Editing an antibody Fv against a glutaredoxin family protein

The target is a glutaredoxin family protein from Actinomycetota: MSLVLFSRPGCHLCDDARVILDRLGEPYEEVDITVDDALHAAYLERIPVVALDGKELFELFVDEPALRGRLDRVNRR

The starting Fv, with VH and VL each numbered sequentially: VH: QITLKESGPTLVKPTQTLTLTCTFSGFSADSIDFQISWIRQPPGKALEWLALILPDDRTYNNPSLKSRLTVTKDTSKNQVVLTMTNMDPVDTATYYCARMTFDGVLDYWGQGTLVTVSS VL: DIQMTQSPSSLSTSVGDRVTITCRASQGINNDAAWYQQKPGKAPKLLIYEADFLESGVASRFSGSGSGTDFTFTISSLQPEDVATYFCQQRFTKRTTFGQGTKLEIK

Modelled complex:
């Protein structure tokens, strides 16, 4: 299971997403989009983006109950 | 009770612009969990996804039709509108609006409306 | 663009038989496949999501399996009301795509 948060410094919506992810308690990788021009072009208008195993589930706003449900289904497999 | 219903013309001439309205109830178009999607199905053929509109009004369109499609939303009326320019007989299909969950599941569909494009 | 290739295109079998329909994705889509039932003149109805989870209110004779590129939909014991066309869907990308459908009939 690979949970990823695409973000950048100074992004308050990204801070909100981080709070949700930390509360869920699953390990995740945070990717700063500013370190790579291709990431920056792909994500600048869409961050925060939460992806699970390469599938983008949420953009801008994260629904915590919905994400928890999806993670619970993955963990039961 | 969640419902969606498509309305608009059933006959369109080639080159005309099609405008379809999806009227829905039982959920909020502003909920981050749901998107509204347009899908079509030519008679006897596979479903083809056309477009979606997000709760924040951003849209994603099928690249093969991108310049022809516009999707807008009026949350106060619980309506989503599809506009498709330069209609051609190959665009004859049943057009559906459907609710799409955050992870891409189409869990509620309208009944569909057949649009025929002919002279 | 992720293509979903469905097999067979049509199937005729008897009440009580086990039915198997397959879809192959042109690239890996993890578990992000869904299955729909469409009866004539009606909109599709969701049966299976995330490859193997049954939608609420759907009969337990329907099931799904698979991951990556190969997915299977099964009806354990065919009932008369199961006559329909069945479609798979990939939901790995925003540009969702569908299989061409399998028309299921009873002999």

Every structure here is a computed model, and every binding outcome is a prediction rather than a measurement.

The first candidate makes VH D33R + VL R91W + VL F92L in the starting design, our initial template. VH D33 sits against the target's like-charged D63, VL R91 forms a backbone hydrogen bond with target K55, and VL F92 rests on target G54 and K55. Does the candidate gain or lose affinity? It is predicted to lose affinity. The new arginine pairs with D63 and both VL replacements touch K55, but the G54 contact disappears and VH R58 ends up near the target's positive R46. These costs may outweigh the salt bridge.

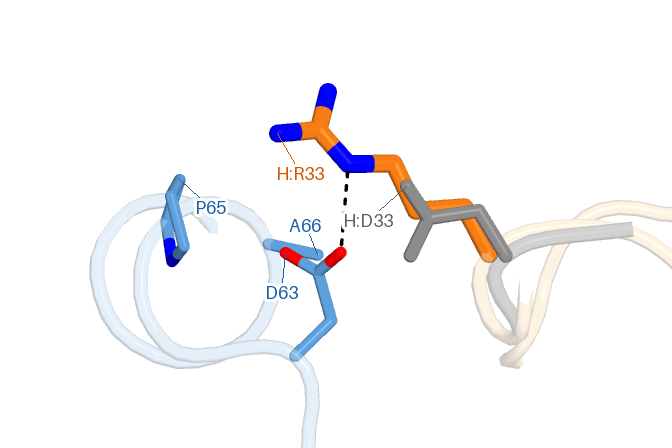
VH D33R beside target D63, P65 and A66, with the old side chain gray, the new one orange and the target blue. Throughout, dashed lines are the polar contacts of just the one model drawn; the text counts only contacts that most of the models share.

VH F102 lies on the target's hydrophobic L57, F58 and A66, while VL E50 forms salt bridges with target R70, R73 and R77. Is VH F102W + VL E50W enhancing, neutral or detrimental? Strongly detrimental, by prediction. No reliable binding pose emerges, perhaps because of added bulk and lost charge pairing.

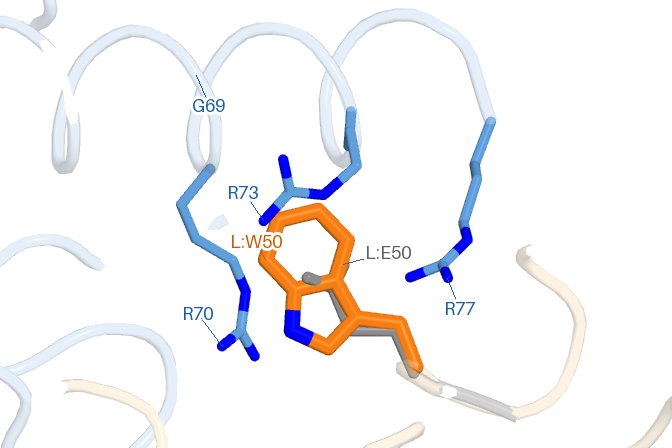
VL E50W overlaid on the template's pose, near target G69, R70, R73 and R77.

VH Y60 hydrogen-bonds to target E59, and the framework residue VL Y49 leans on target R73. Does VH Y60F + VL Y49L hold the target as well as before? No, its modelled hold is far weaker. Phenylalanine lacks the bonding hydroxyl and makes no lasting contact, while leucine only grazes R73. Either loss could matter.

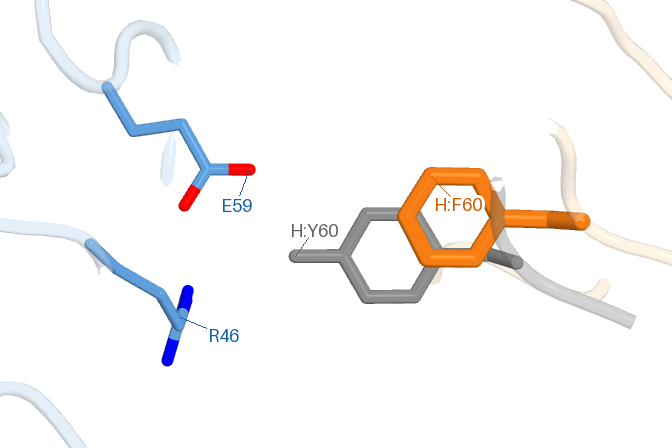
VH Y60F with target R46 and E59.

VH F102I + VL E50W again replaces the ring on the target's hydrophobic patch and the acid among its arginines. Does it compromise recognition? Yes, predicted recognition suffers severely. The pose is again uncertain. E50W is a shared suspect, though neither candidate isolates it.

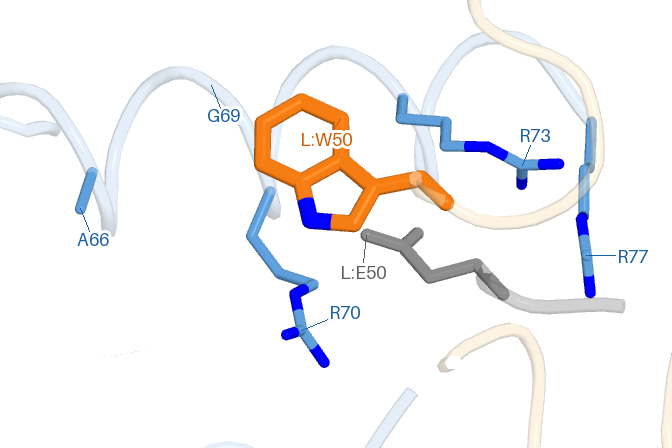
VL E50W with target A66, G69, R70, R73 and R77.

VH F102L + VL F92G removes the rings covering the hydrophobic patch and target G54 and K55, respectively. Does affinity rise or fall? Computed affinity falls sharply. There is no dependable pose to inspect, but smaller side chains plausibly leave these surfaces poorly covered.

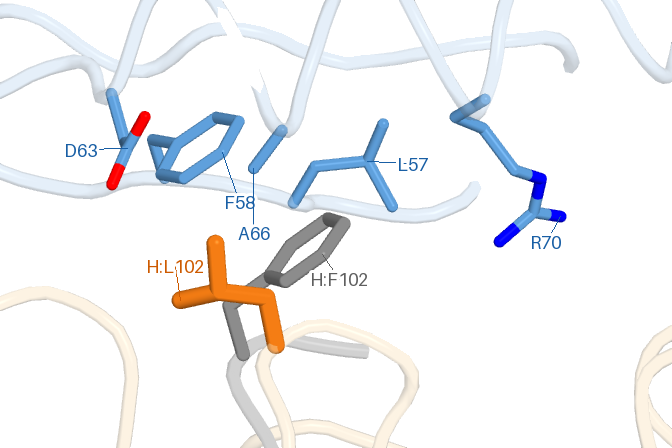
VH F102L overlaid on the template's pose, near target L57, F58, D63, A66 and R70.

VH F102Y + VL D32T + VL R91Y changes the ring on the patch, an aspartate paired with target K55 and R70, and the residue sharing a backbone hydrogen bond with K55. Is this helpful, neutral or harmful? It is predicted to be very harmful, so the starting design remains the template. The complex cannot be placed with confidence. Removing an acid from a positive surface is one possible cause.

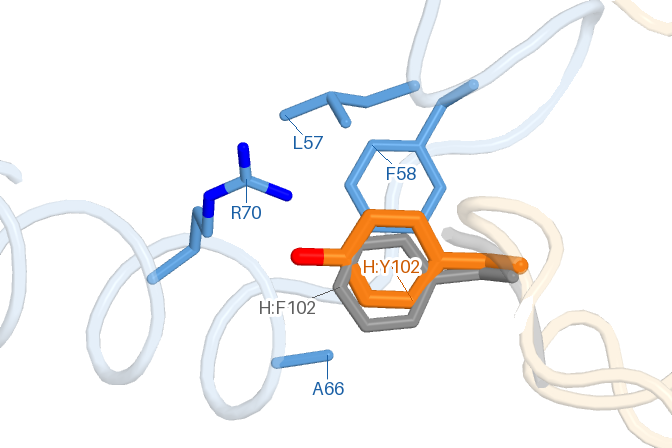
VH F102Y overlaid on the template's pose, near target L57, F58, A66 and R70.

VH P55 has no consistent target contact, VL N31 touches target R77, and VL F53 lies against target R73 and R77. Does VH P55V + VL N31Y + VL F53Y hold on as well? Yes, and better in the prediction, so it becomes the template. The valine reaches target F61, VL Y31 rests on R77, and VL Y53 adds a hydrogen bond to target R76. Together these seem to outweigh lost packing on target V62 and D63.

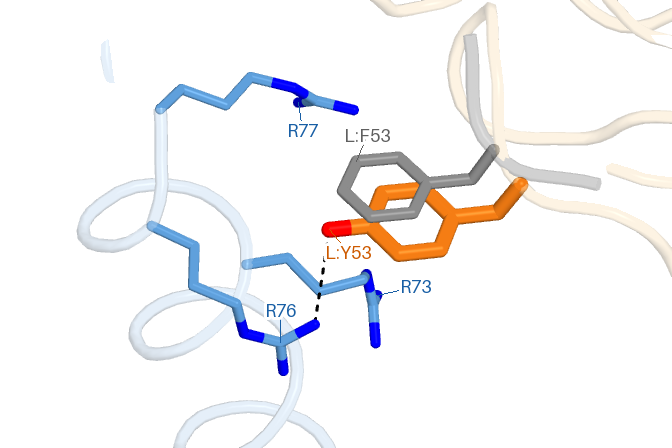
VL F53Y with target R73, R76 and R77.

In this template, VH F102 touches the patch and target R70, VL D52 pairs with target R77, and VL Y53 contacts target R73, R76 and R77. Does VH F102Y + VL D52T + VL Y53F impair recognition? No, predicted recognition improves, and all three edits carry forward. VH Y102 keeps the patch covered and hydrogen-bonds to R73, while VL T52 loses contact and the restored VL F53 touches only R73. The new hydrogen bond is a plausible source of the gain. The earlier setback with F102Y probably reflects its companion edits or its template.

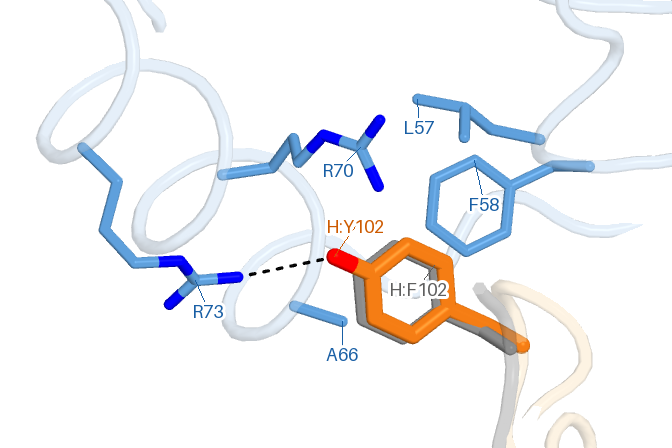
VH F102Y with target L57, F58, A66, R70 and R73.

VH Y102H + VL K94R replaces that tyrosine and a lysine paired with target E56 and E59. Is affinity gained or lost? Lost, according to the model. Arginine preserves the salt bridges, but histidine touches only target F58 and misses R73, suggesting that its smaller, more polar ring suits the patch less well.

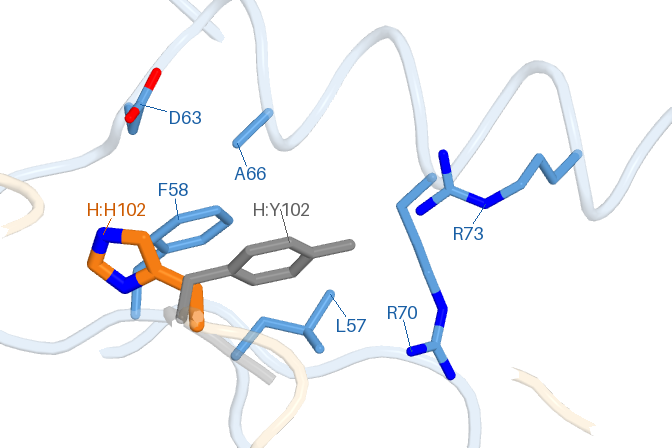
VH Y102H with target L57, F58, D63, A66, R70 and R73.

VH Y102 spans the patch and target R73, which VL F53 also touches. Is VH Y102P + VL F53Y enhancing, neutral or detrimental? The computed effect is strongly detrimental. No trustworthy pose results. Since an earlier template accommodates VL Y53, the likelier cause is proline, which removes the aromatic ring and constrains the loop.

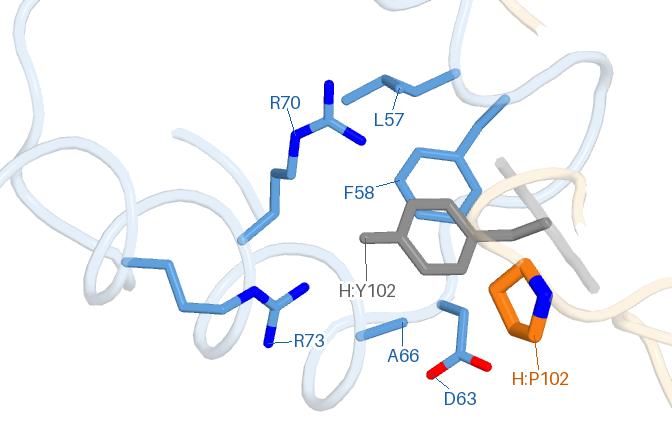
VH Y102P overlaid on the template's pose, near target L57, F58, D63, A66, R70 and R73.

VH Y102F + VL K94R removes the hydroxyl bonded to target R73 and swaps the lysine facing target E56 and E59. Does the candidate hold on as well as the template? No, it is expected to hold less well. The patch stays covered and the salt bridges survive, but the R73 bond goes, supporting a role for the hydroxyl. However, both K94R candidates also lose a hydrogen bond from VH Y60 to target R46, so the arginine may share the blame.

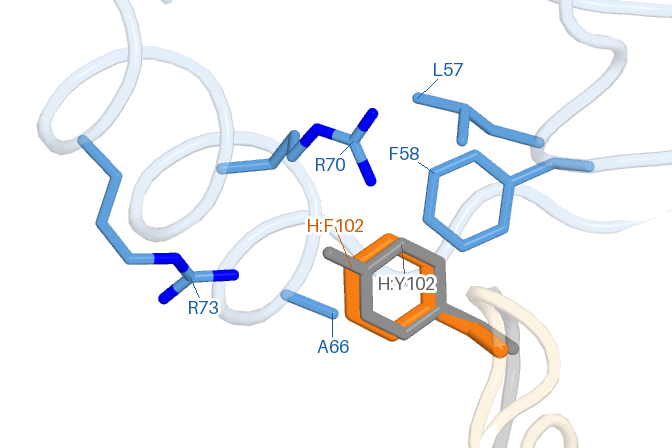
VH Y102F with target L57, F58, A66, R70 and R73.

VH D56 rests on target L60, while VL R91 holds its positive charge close to target K55. Does VH D56S + VL R91E compromise recognition? No, modelled recognition improves, making this the template. Glutamate keeps the backbone hydrogen bond with K55 and probably relieves repulsion, though it forms no salt bridge. Serine only brushes L60, and VH L54 and VH R58 gain packing on target E59 and R46, respectively. Either edit could contribute.

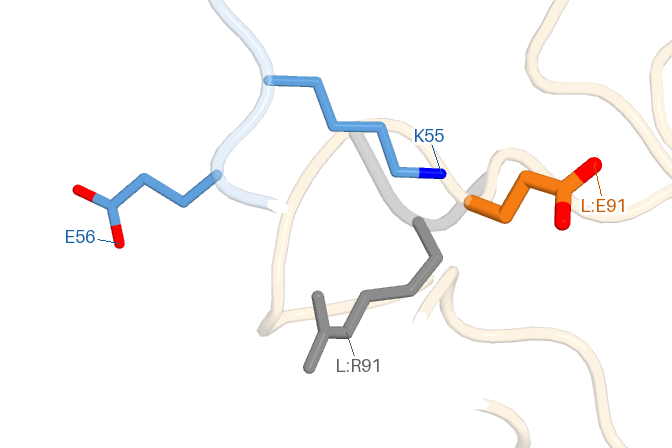
VL R91E with target K55 and E56.

Target E59 now receives packing from VH L54, a salt bridge from VH R58 and a hydrogen bond from VH Y60, and the latter two also contact target R46. Does VH L54F + VH R58K + VH Y60W raise or lower affinity? It lowers predicted affinity. Phenylalanine still meets E59, but lysine hardly reaches either partner and tryptophan simply lies against R46. VL K94 also loses its bridge to target E56. A disrupted polar network is the likely cost.

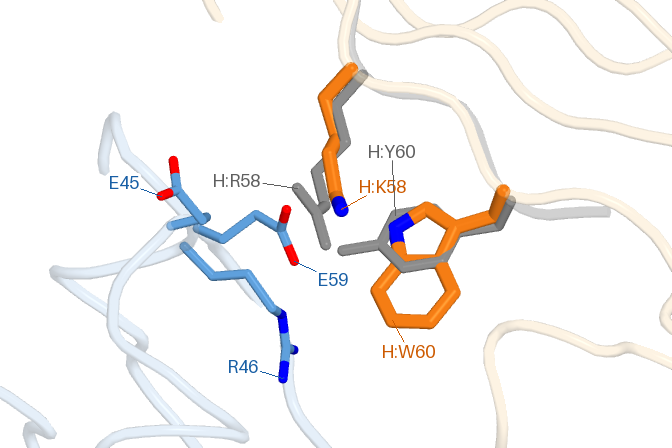
VH R58K + VH Y60W with target E45, R46 and E59.

VL Y31 lies on target R77, and VL F92 covers target G54 and K55. Does VL Y31S + VL F92D help, hurt or make no difference? The prediction is about neutral, and the template stays. Serine hydrogen-bonds to R77, and VL E50 regains a backbone hydrogen bond there. This may offset the aspartate's scant contact with K55 and a lost bond from VL N30 to target D53.

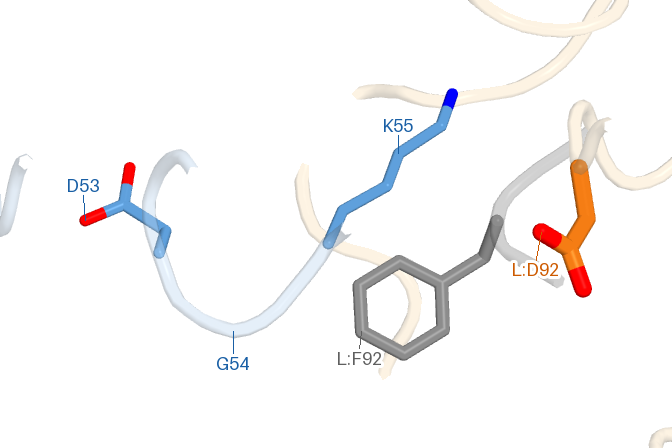
VL F92D with target D53, G54 and K55.

VH R58 pairs with target E59 and touches R46, while VL E50 pairs with target R73 and R77 and touches R70. Does VH R58Q + VL E50T keep its hold? No, the predicted hold is much weaker. Both neutral replacements make only glancing contact, and VH Y102 loses its contacts with target L57 and R73. Lost charge pairing probably drives the decline.

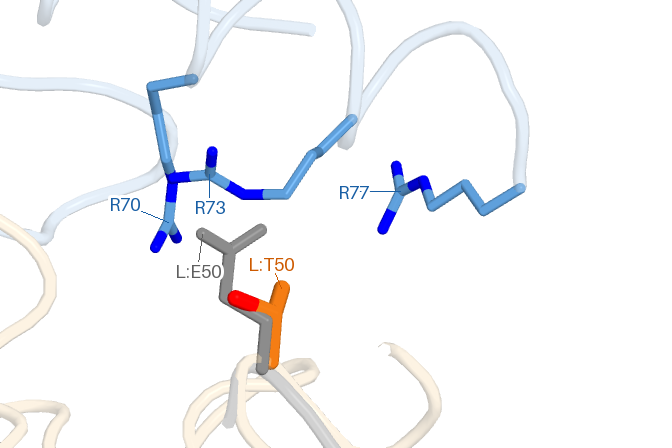
VL E50T with target R70, R73 and R77.

The best design carries VH P55V + VH D56S + VH F102Y + VL N31Y + VL D52T + VL R91E. Its interface is confidently modelled, and it is predicted to bind far better than the start.

Its sequence: VH: QITLKESGPTLVKPTQTLTLTCTFSGFSADSIDFQISWIRQPPGKALEWLALILVSDRTYNNPSLKSRLTVTKDTSKNQVVLTMTNMDPVDTATYYCARMTYDGVLDYWGQGTLVTVSS VL: DIQMTQSPSSLSTSVGDRVTITCRASQGINYDAAWYQQKPGKAPKLLIYEATFLESGVASRFSGSGSGTDFTFTISSLQPEDVATYFCQQEFTKRTTFGQGTKLEIK

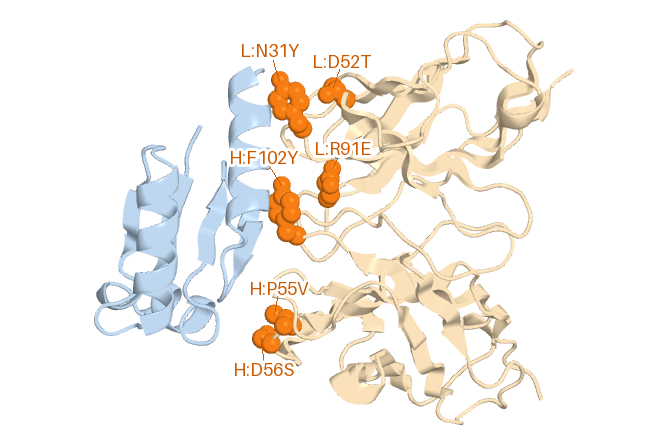
The final complex, with the target pale blue, the binder pale orange and side chains that differ from the start as orange spheres.

For this target, the predictions favor a six-membered aromatic ring at VH 102 over target L57, F58 and A66, preferably a tyrosine that also reaches R73. They favor acids facing the target's K55, R70, R73 and R77, supplied by VL D32, VL E50 and VH D103, with glutamate at VL 91. Around target E56 and E59, they favor positive VH R58 and VL K94 together with the hydroxyl of VH Y60. Valine at VH 55 adds hydrophobic contact with target F61, while VL 31 and 92 tolerate a joint change to small polar residues.

Because the edits come in groups, these individual preferences are inferences. The predictions argue against nonaromatic residues, histidine or tryptophan at VH 102, against removing the acids at VL 32 and 50, and against disturbing the polar contacts around target E59.